# Reading an antibody interface on a YopX domain protein

A tryptophan, the largest of the amino acids, sits on a strand of our target, a YopX protein domain-containing protein, in a site that mixes aromatic, aliphatic and acidic side chains. The binder is an antibody Fv. All structures and binding changes here are computed predictions, not laboratory observations.

Target: MTVEDLVGSYSVQGSNQEEDNSISYHGILTLSLDENNRIIAQWIIGDQLQNGTGFYKDQILVINFNYEGEDQKIYKGVAVYRCISKDQLDGFWSEKHGNTLYLGIEYCERIDRTEFLH

Starting Fv: VH: EVQLVQSGAEVKKPGESLKISCKGSGYGLQYAYLGWVRQMPGKGLEWMGDIYMYDSIATYSEKFKVQVTISADKSISTAYLQWSSLKASDTAMYYCARLKVLRDQRGRFVLAYWGQGTLVTVSS VL: DIVMTQTPLSLSVTPGQPASISCRSSQSLLGSDGDNYLHWYLQKPGQSPQLLIYKASNRFSGVPDRFSGSGSGTDFTLKISRVEAEDVGVYYCSQRIKIPTTFGQGTKVEIK

Predicted structure:
């Protein structure tokens, strides 16, 4: 599996950095490549945009992410995904301001592009 | 401005099916969560579930998981709450609400914007 | 499920006087980020609920500054510094640190 195989959009189900890993949010992750084949990531979680850059090696995708909060503060974190296949990414994340004892989790599944499922 | 407009009041008999709607407007609605909240006559508020408009995947309260179906049609910015077989105990006001992202934290939400409610009356 | 318990369940207030409503949760609502995921709603007679306070102490857009929220962990308070006629209704606390979202029983505020 190559970095190009990861390009596309994924549905995201995730949990916060808490002791309990129950799914608490949904989103969309879009992966693309820049002109140098670096990973470019965008999440839309609810209506909040988060951005990232990263790399892929040996089934591991690592993305540094950030987003703008209130008062124009920038919040940062790291997401790490095990690429089970090009269609399934299983990962965890941590924010700089979050509790380091716990990781959020994210399960990502490639969105079916077929509009004829009806 | 965020607005949610729900379908009109319903009078039904036990055993009948019903589908009520919540149509939203405002920026970014295709990426919004819409939730359903029940209020039985003279009672408090009960969360039933949420749906993410983009992927139409719903999360349910265990209490309501087998009683109702939550669905969406993002092309018309509409979420639905549906019963296959109504019971008299389903008599209630049903609110839809749009969740607001709490921007200082990844993945946190609050029920911020509410529709006007749909009164459902089920009697024999 | 996190149980939310409000006291009192009913409150009669002389206009212009303060009011206070308590909310207790069966589990801590303090997130790992240091914020409390406790929210307050008002349902005026014949109306939909409206958000007043989010994350324990933040007033939602358009909410008068006579409303304030405080507390942490499992114990929270909503205060109205001077009750006005338009403040009549049922007040609910709610949590969304865990799914399912849960609400308190409600506190009915009336003018006497």
């Amino acid at each position: 599996m190559t970095v190009e195989d990861l390009v596309g959009s994924y549905s995201v189900q995730g949990s916060n950095q808490e002791e309990d890993n129950s799914i608490s949010y949904h989103g969309i992750l879009t992966l693309s490549l820049d002109e140098n084949n670096r990973i470019i990531a965008q999440w839309i979680i609810g209506d909040q945009l988060q951005n990232g850059t990263g790399f892929y090696k040996d089934q591991i995708l690592v993305i540094n992410f950030n987003y703008e909060g209130e008062d124009q503060k920038i919040y940062k974190g790291v997401a790490v995904y095990r690429c089970i296949s090009k269609d399934q990414l299983d990962g965890f994340w941590s924010e700089k301001h979050g509790n380091t004892l716990y990781l959020g989790i994210e399960y990502c599944e490639r969105i079916d592009r077929t509009e004829f499922l009806h | 401005e965020v607005q949610l407009v729900q379908s009109g009041a319903e009078v039904k008999k036990p055993g009948e099916s019903l589908k009520i709607s919540c149509k939203g407007s405002g920026y970014g609605l295709q990426y919004a969560y819409l939730g359903w909240v029940r209020q039985m006559p003279g009672k408090g508020l009960e969360w039933m579930g949420d749906i993410y408009m983009y992927d139409s995947i719903a999360t349910y309260s265990e209490k309501f998981k087998v009683q109702v179906t939550i669905s969406a049609d993002k092309s018309i910015s509409t979420a639905y709450l549906q019963w296959s077989s109504l019971k008299a105990s389903d008599t209630a006001m049903y609110y839809c609400a749009r969740l607001k992202v709490l921007r200082d934290q990844r993945g946190r939400f609050v029920l911020a914007y509410w529709g006007q409610g749909t009164l459902v009356t089920v009697s024999s | 499920d996190i149980v939310m318990t409000q006291t009192p369940l009913s409150l009669s207030v002389t206009p212009g006087q303060p009011a206070s409503i308590s909310c207790r949760s069966s589990q801590s609502l303090l997130g790992s980020d240091g914020d409390n995921y406790l929210h307050w709603y008002l349902q005026k007679p014949g109306q939909s609920p409206q958000l007043l306070i989010y994350k324990a102490s933040n007033r939602f857009s358009g909410v008068p500054d006579r409303f304030s929220g405080s507390g942490s962990g499992t114990d929270f308070t909503l205060k109205i510094s001077r009750v006005e006629a338009e403040d009549v209704g049922v007040y609910y606390c709610s949590q969304r640190i865990k799914i399912p979202t849960t609400f308190g029983q409600g506190t009915k505020v009336e003018i006497k």

Numbering runs sequentially along each chain rather than following an antibody scheme. Each design is built on, and compared with, the best one so far, called the template.

## 1. Heavy-chain Y31→M and R106→L

Predicted binding after Y31→M and R106→L is worse than the template's. In the starting Fv, heavy-chain Y31 rests on target I44. R106, in CDR-H3, lies against target W43, I45, F65 and that tryptophan, W93, while hydrogen-bonding to Q50 and forming a salt bridge with E106. The mutant cannot be placed reliably, so we cannot divide the blame.

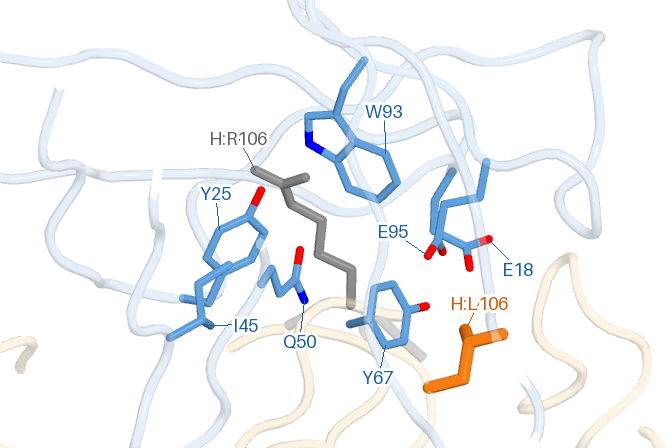
Heavy-chain R106→L laid onto the template's pose, with the old side chain gray, the new one orange, and target residues including I45, Q50 and W93 blue. Here and below, any dashes link polar atoms that lie close in one sampled model; some don't hold up in repeat predictions, and the text doesn't count them.

## 2. Heavy-chain R106→V

Per the model, R106→V alone probably impairs recognition of the target. Again no dependable pose emerges. Arginine offers a long stalk for packing and a charged tip for target E106; valine presumably lacks the reach and certainly lacks the charge.

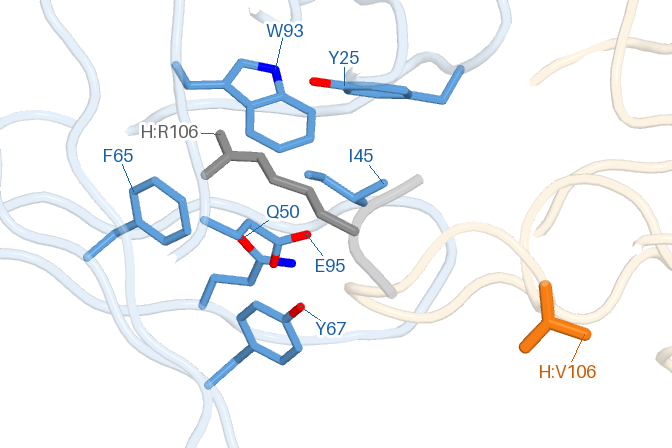
Heavy-chain R106→V laid onto the template's pose, near target I45, Q50, F65 and W93.

## 3. Heavy-chain G28→L and D55→E

If I had to sum up the prediction for G28→L with D55→E, it would be "far better". Glycine 28, in CDR-H1, has no stable contact, whereas leucine reaches target I44, D47, L49 and L117. Position 55, in CDR-H2, merely goes from grazing target H26 to grazing S11. Heavy-chain Y31 and Y54 also gain hydrogen bonds to target E115.

Covering a largely hydrophobic patch is the likeliest explanation, although neither mutation is tested alone. This design becomes the template.

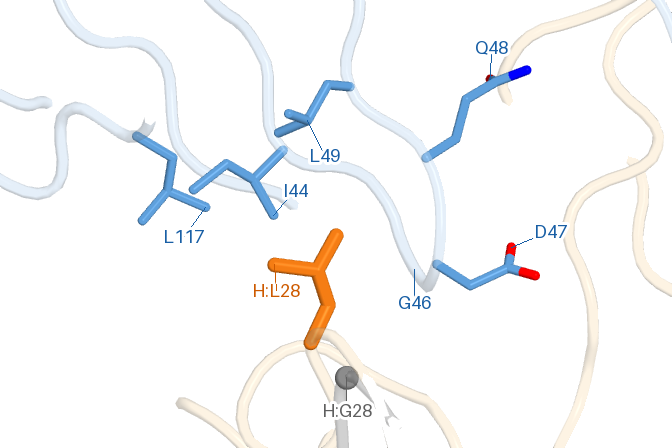
Heavy-chain G28→L beside target I44, D47, L49 and L117.

## 4. Heavy-chain G107→M and R108→N

After G107→M and R108→N in CDR-H3, computed binding falls below the template's. The glycine backbone hydrogen-bonds to target N16, and the arginine pairs with target E18. In the mutant the pose shifts: methionine lies against target E70, and asparagine only brushes N16. Losing both polar anchors may unseat the loop.

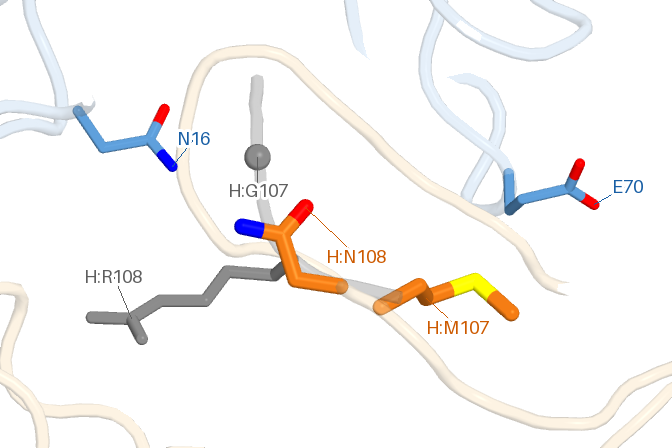
Heavy-chain G107→M and R108→N near target N16 and E70, with the template laid onto the new pose.

## 5. Heavy-chain D104→L

The model suggests that D104→L probably leaves recognition intact. This CDR-H3 position trades packing on target Y75 for packing on Y67 and a backbone hydrogen bond to Q50. Meanwhile, light-chain S32 loses its hydrogen bonds to target E18. Gains and losses seem to cancel, and the template stays.

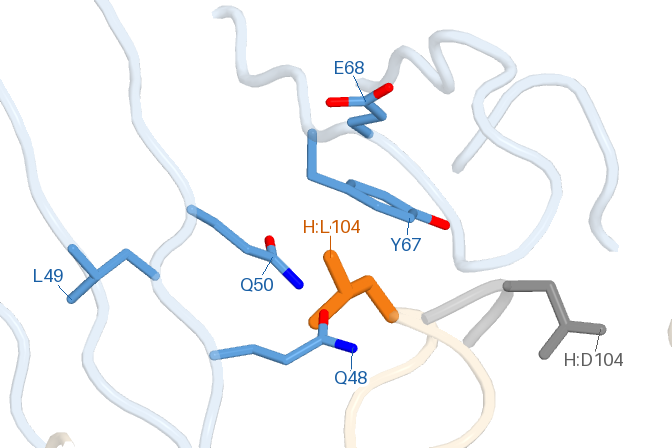
Heavy-chain D104→L near target Q50 and Y67, with the template laid onto the new pose.

## 6. Heavy-chain R103→K

In a word, the prediction for R103→K is neutral. Both side chains lie along target Q48, G69 and E70. Lysine gives up the salt bridge to E70 but adds a backbone hydrogen bond to Y67, plausibly an even exchange. The mutation is not kept.

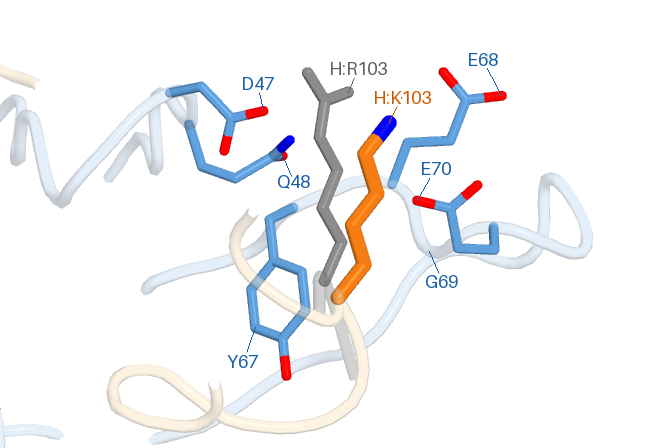
Heavy-chain R103→K beside target Q48, G69 and E70.

## 7. Heavy-chain Y33→F and R103→P

With Y33→F and R103→P, predicted binding is better than the template's. Tyrosine 33, in CDR-H1, hydrogen-bonds to target H26; phenylalanine, lacking the hydroxyl, instead packs against Y25 and H26. Proline 103 surrenders the salt bridge to target E70 and makes only glancing contacts, but heavy-chain Q105 and R106 gain backbone hydrogen bonds to target Y67 and Q50, respectively.

Proline restricts the backbone and may hold CDR-H3 in a useful shape, though either mutation could be responsible. Both enter the template.

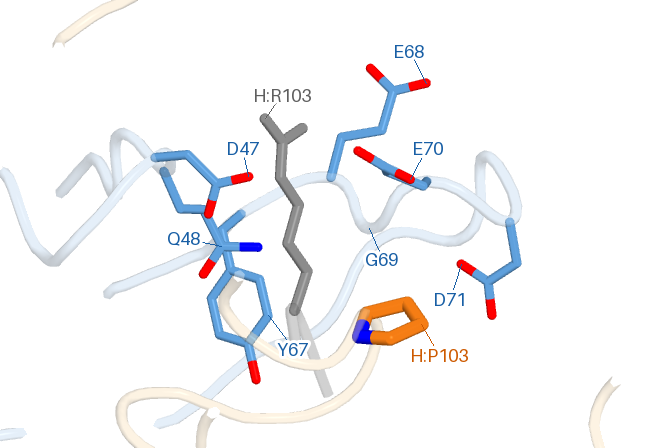
Heavy-chain R103→P near target Q48, Y67 and E70.

## 8. Heavy-chain I57→E

According to the model, I57→E probably weakens recognition. Isoleucine, in CDR-H2, rests against target H26, which glutamate hardly touches. A carboxylate prefers water and is likely a poor substitute for a nonpolar surface against this ring.

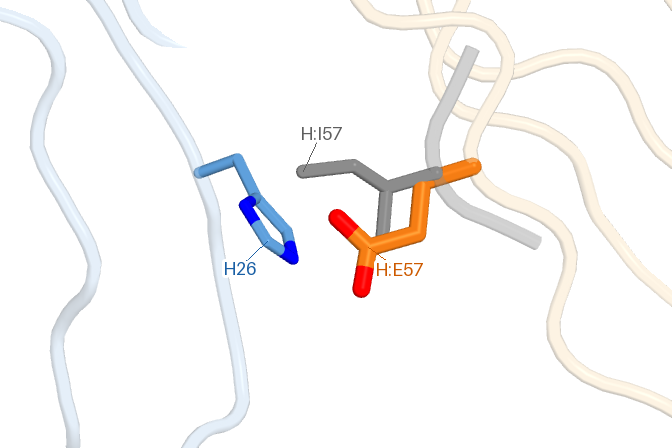
Heavy-chain I57→E beside target H26.

## 9. Heavy-chain E55→N and D104→F

My one-word summary of the computed effect of E55→N and D104→F is "worse". Position 55 loses its faint contact with target S11. Phenylalanine 104 packs against target Y75 and H97 but lacks the aspartate's backbone hydrogen bonds to Y67 and H97. Heavy-chain R106 also loses backbone bonds to target Q50 and Y67, so the bulky ring may be disturbing the loop.

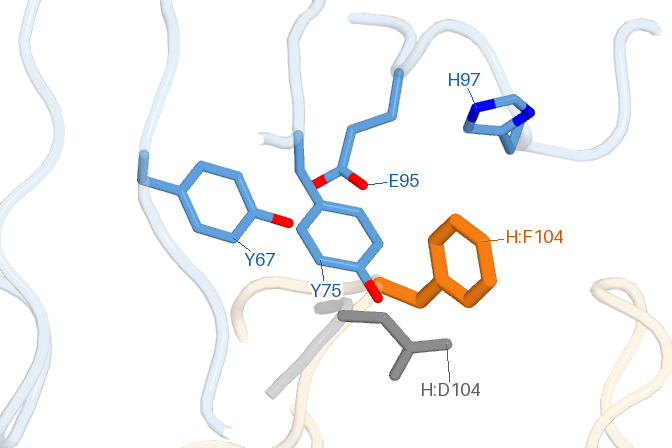
Heavy-chain D104→F among target Y67, Y75, E95 and H97.

## 10. Heavy-chain F33→L and R108→Q

Modelled binding after F33→L and R108→Q is on par with the template's. Leucine loses the ring's contacts with target Y25 and H26. Glutamine stays against target N16 but cannot form the salt bridge to E18. Despite some new packing elsewhere, the contacts do not really explain why these losses are tolerated. Neither mutation is kept.

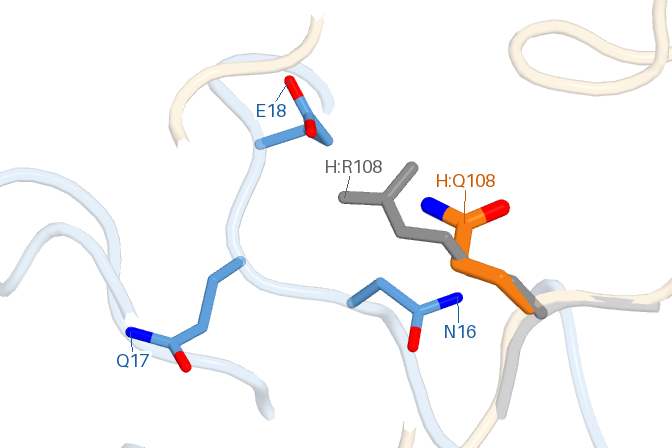
Heavy-chain R108→Q beside target N16, Q17 and E18.

## 11. Heavy-chain Q105→P and R106→H

Per the model, Q105→P with R106→H probably impairs recognition. Proline loses the glutamine's backbone hydrogen bond to target Y67. Histidine only skims target N16, W93 and E95, without arginine's extensive packing or its bonds to Q50 and E106. This fits design 2, although the proline may contribute.

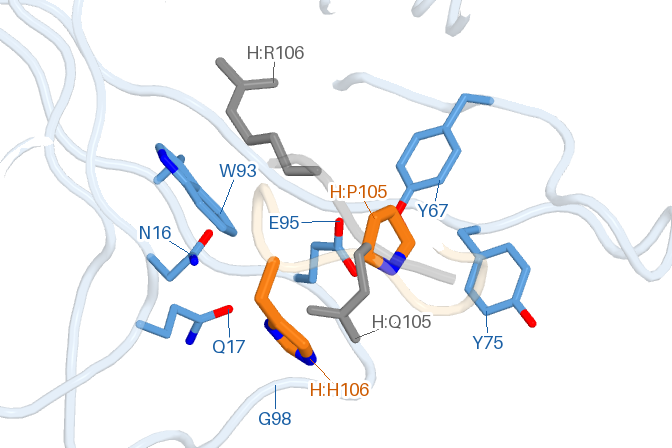
Heavy-chain Q105→P and R106→H near target Y67, W93 and E95, with the template laid onto the new pose.

## 12. Heavy-chain D104→P

Summed up in a word, the prediction for D104→P is better. Aspartate's backbone hydrogen bonds to target Y67 and H97 disappear, but proline keeps the Y75 contact and adds packing on E95 and H97. Neighbouring heavy-chain P103 settles against target Y67.

Leucine here is neutral and the phenylalanine design fares worse, so simply removing the charge seems insufficient. Proline's compact ring and constrained backbone are the more plausible advantage. This design becomes the template.

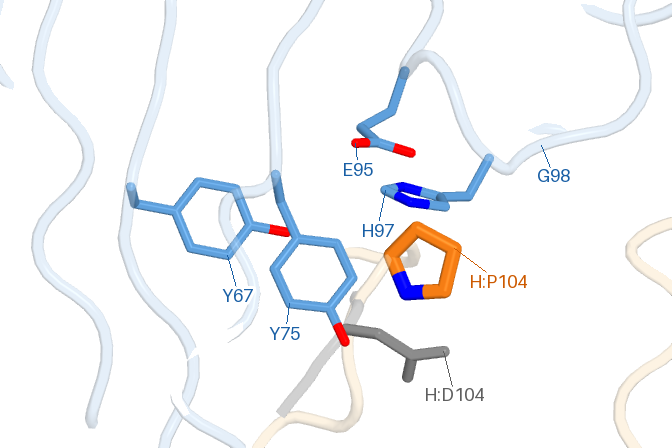
Heavy-chain D104→P among target Y67, Y75, E95 and H97.

## 13. Heavy-chain Y52→W and E55→T

Binding after Y52→W and E55→T is expected to match the template's. In CDR-H2, the larger ring extends its contact from target H26 to G27 and I28, while threonine loses the hydrogen bond that glutamate now makes to target S11. The effects may offset each other, and the template is unchanged.

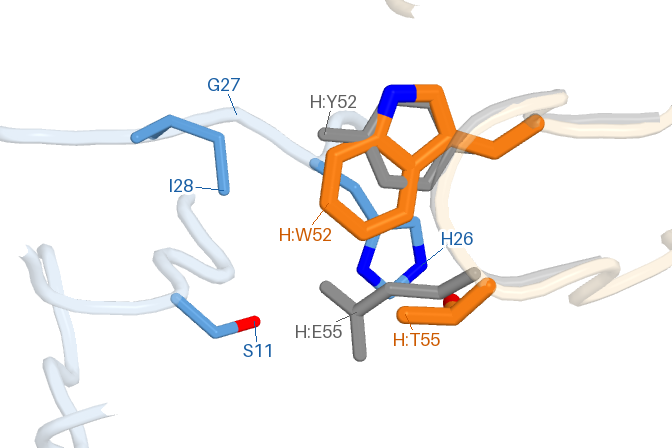
Heavy-chain Y52→W and E55→T near target S11, H26, G27 and I28.

## 14. Heavy-chain Y54→F and light-chain D33→E

The model indicates that Y54→F with D33→E probably preserves recognition. Heavy-chain position 54 keeps target I28 and picks up F116, but loses I111 and the hydrogen bond to E115. Light-chain position 33 gains contact with target G98 yet remains an acid close to target E18, so any repulsion likely persists. Neither mutation is carried forward.

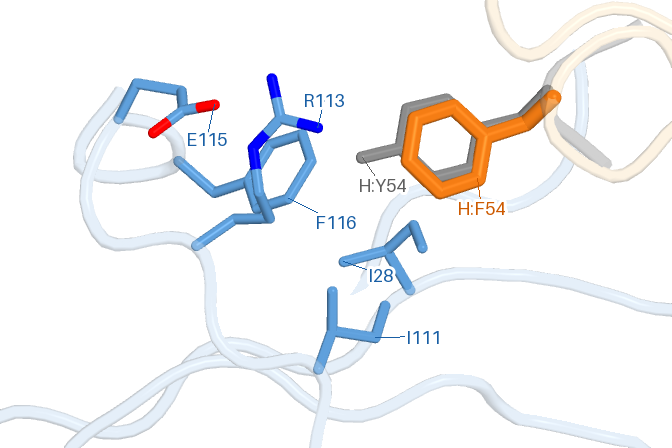
Heavy-chain Y54→F near target I28, I111, E115 and F116.

## 15. Heavy-chain E55→G and R106→H

For E55→G with R106→H, the predicted verdict is worse. Glycine loses the hydrogen bond to target S11. This time histidine is well seated, touching target Y25, I45, Y67 and W93 and hydrogen-bonding to Q48 and Q50, but it makes no salt bridge to E106. Packing may be unable to replace that charge pair, though the glycine could share the blame.

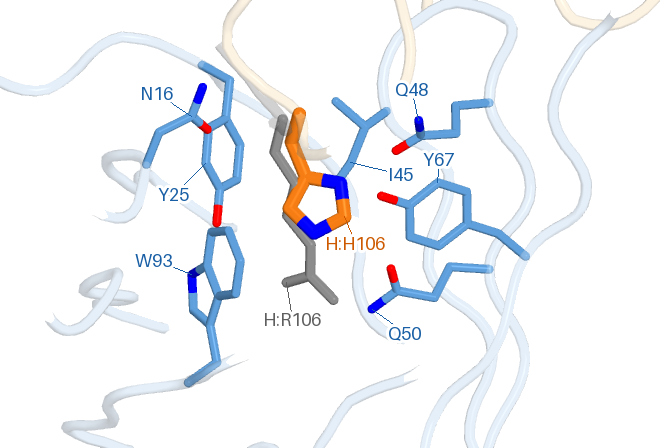
Heavy-chain R106→H among target Y25, I45, Q50 and W93.

## What this target wants

Design 12 is the best overall, with predicted binding far better than the starting Fv's. It carries heavy-chain G28→L, Y33→F, D55→E, R103→P and D104→P.

Final Fv: VH: EVQLVQSGAEVKKPGESLKISCKGSGYLLQYAFLGWVRQMPGKGLEWMGDIYMYESIATYSEKFKVQVTISADKSISTAYLQWSSLKASDTAMYYCARLKVLPPQRGRFVLAYWGQGTLVTVSS VL: DIVMTQTPLSLSVTPGQPASISCRSSQSLLGSDGDNYLHWYLQKPGQSPQLLIYKASNRFSGVPDRFSGSGSGTDFTLKISRVEAEDVGVYYCSQRIKIPTTFGQGTKVEIK

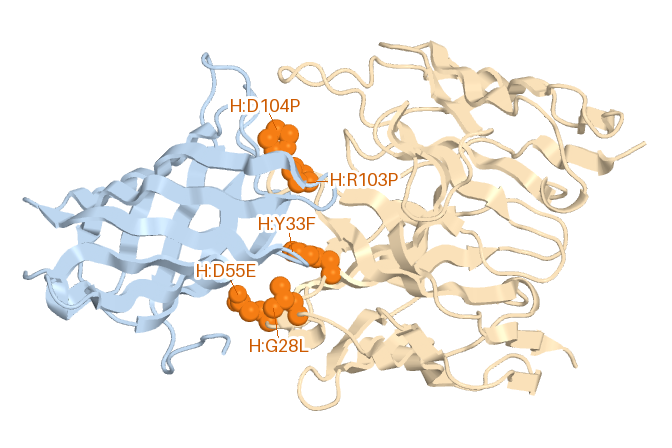
The final complex, with the target pale blue, the binder pale orange, and side chains that differ from the start as orange spheres.

The predictions favor an interface carried mainly by the heavy chain, with arginine at 106 spanning the hydrophobic surface around target W93 and pairing with E106. In the same loop, they favor prolines at 103 and 104 against target Y67, Y75 and H97, and retain G107 for its backbone bond to target N16.

Outside CDR-H3, they favor nonpolar side chains at heavy-chain 57, against target H26, and probably at 28, against target I44. Aromatic rings at heavy-chain 31, 33, 52 and 54 cover the surface around target H26 and I28, with some latitude at the last three.

The changes to avoid, on these predictions, are shorter or uncharged side chains at heavy-chain 106, an acid at 57, replacing G107 and R108 together, and possibly a bulky aromatic at 104.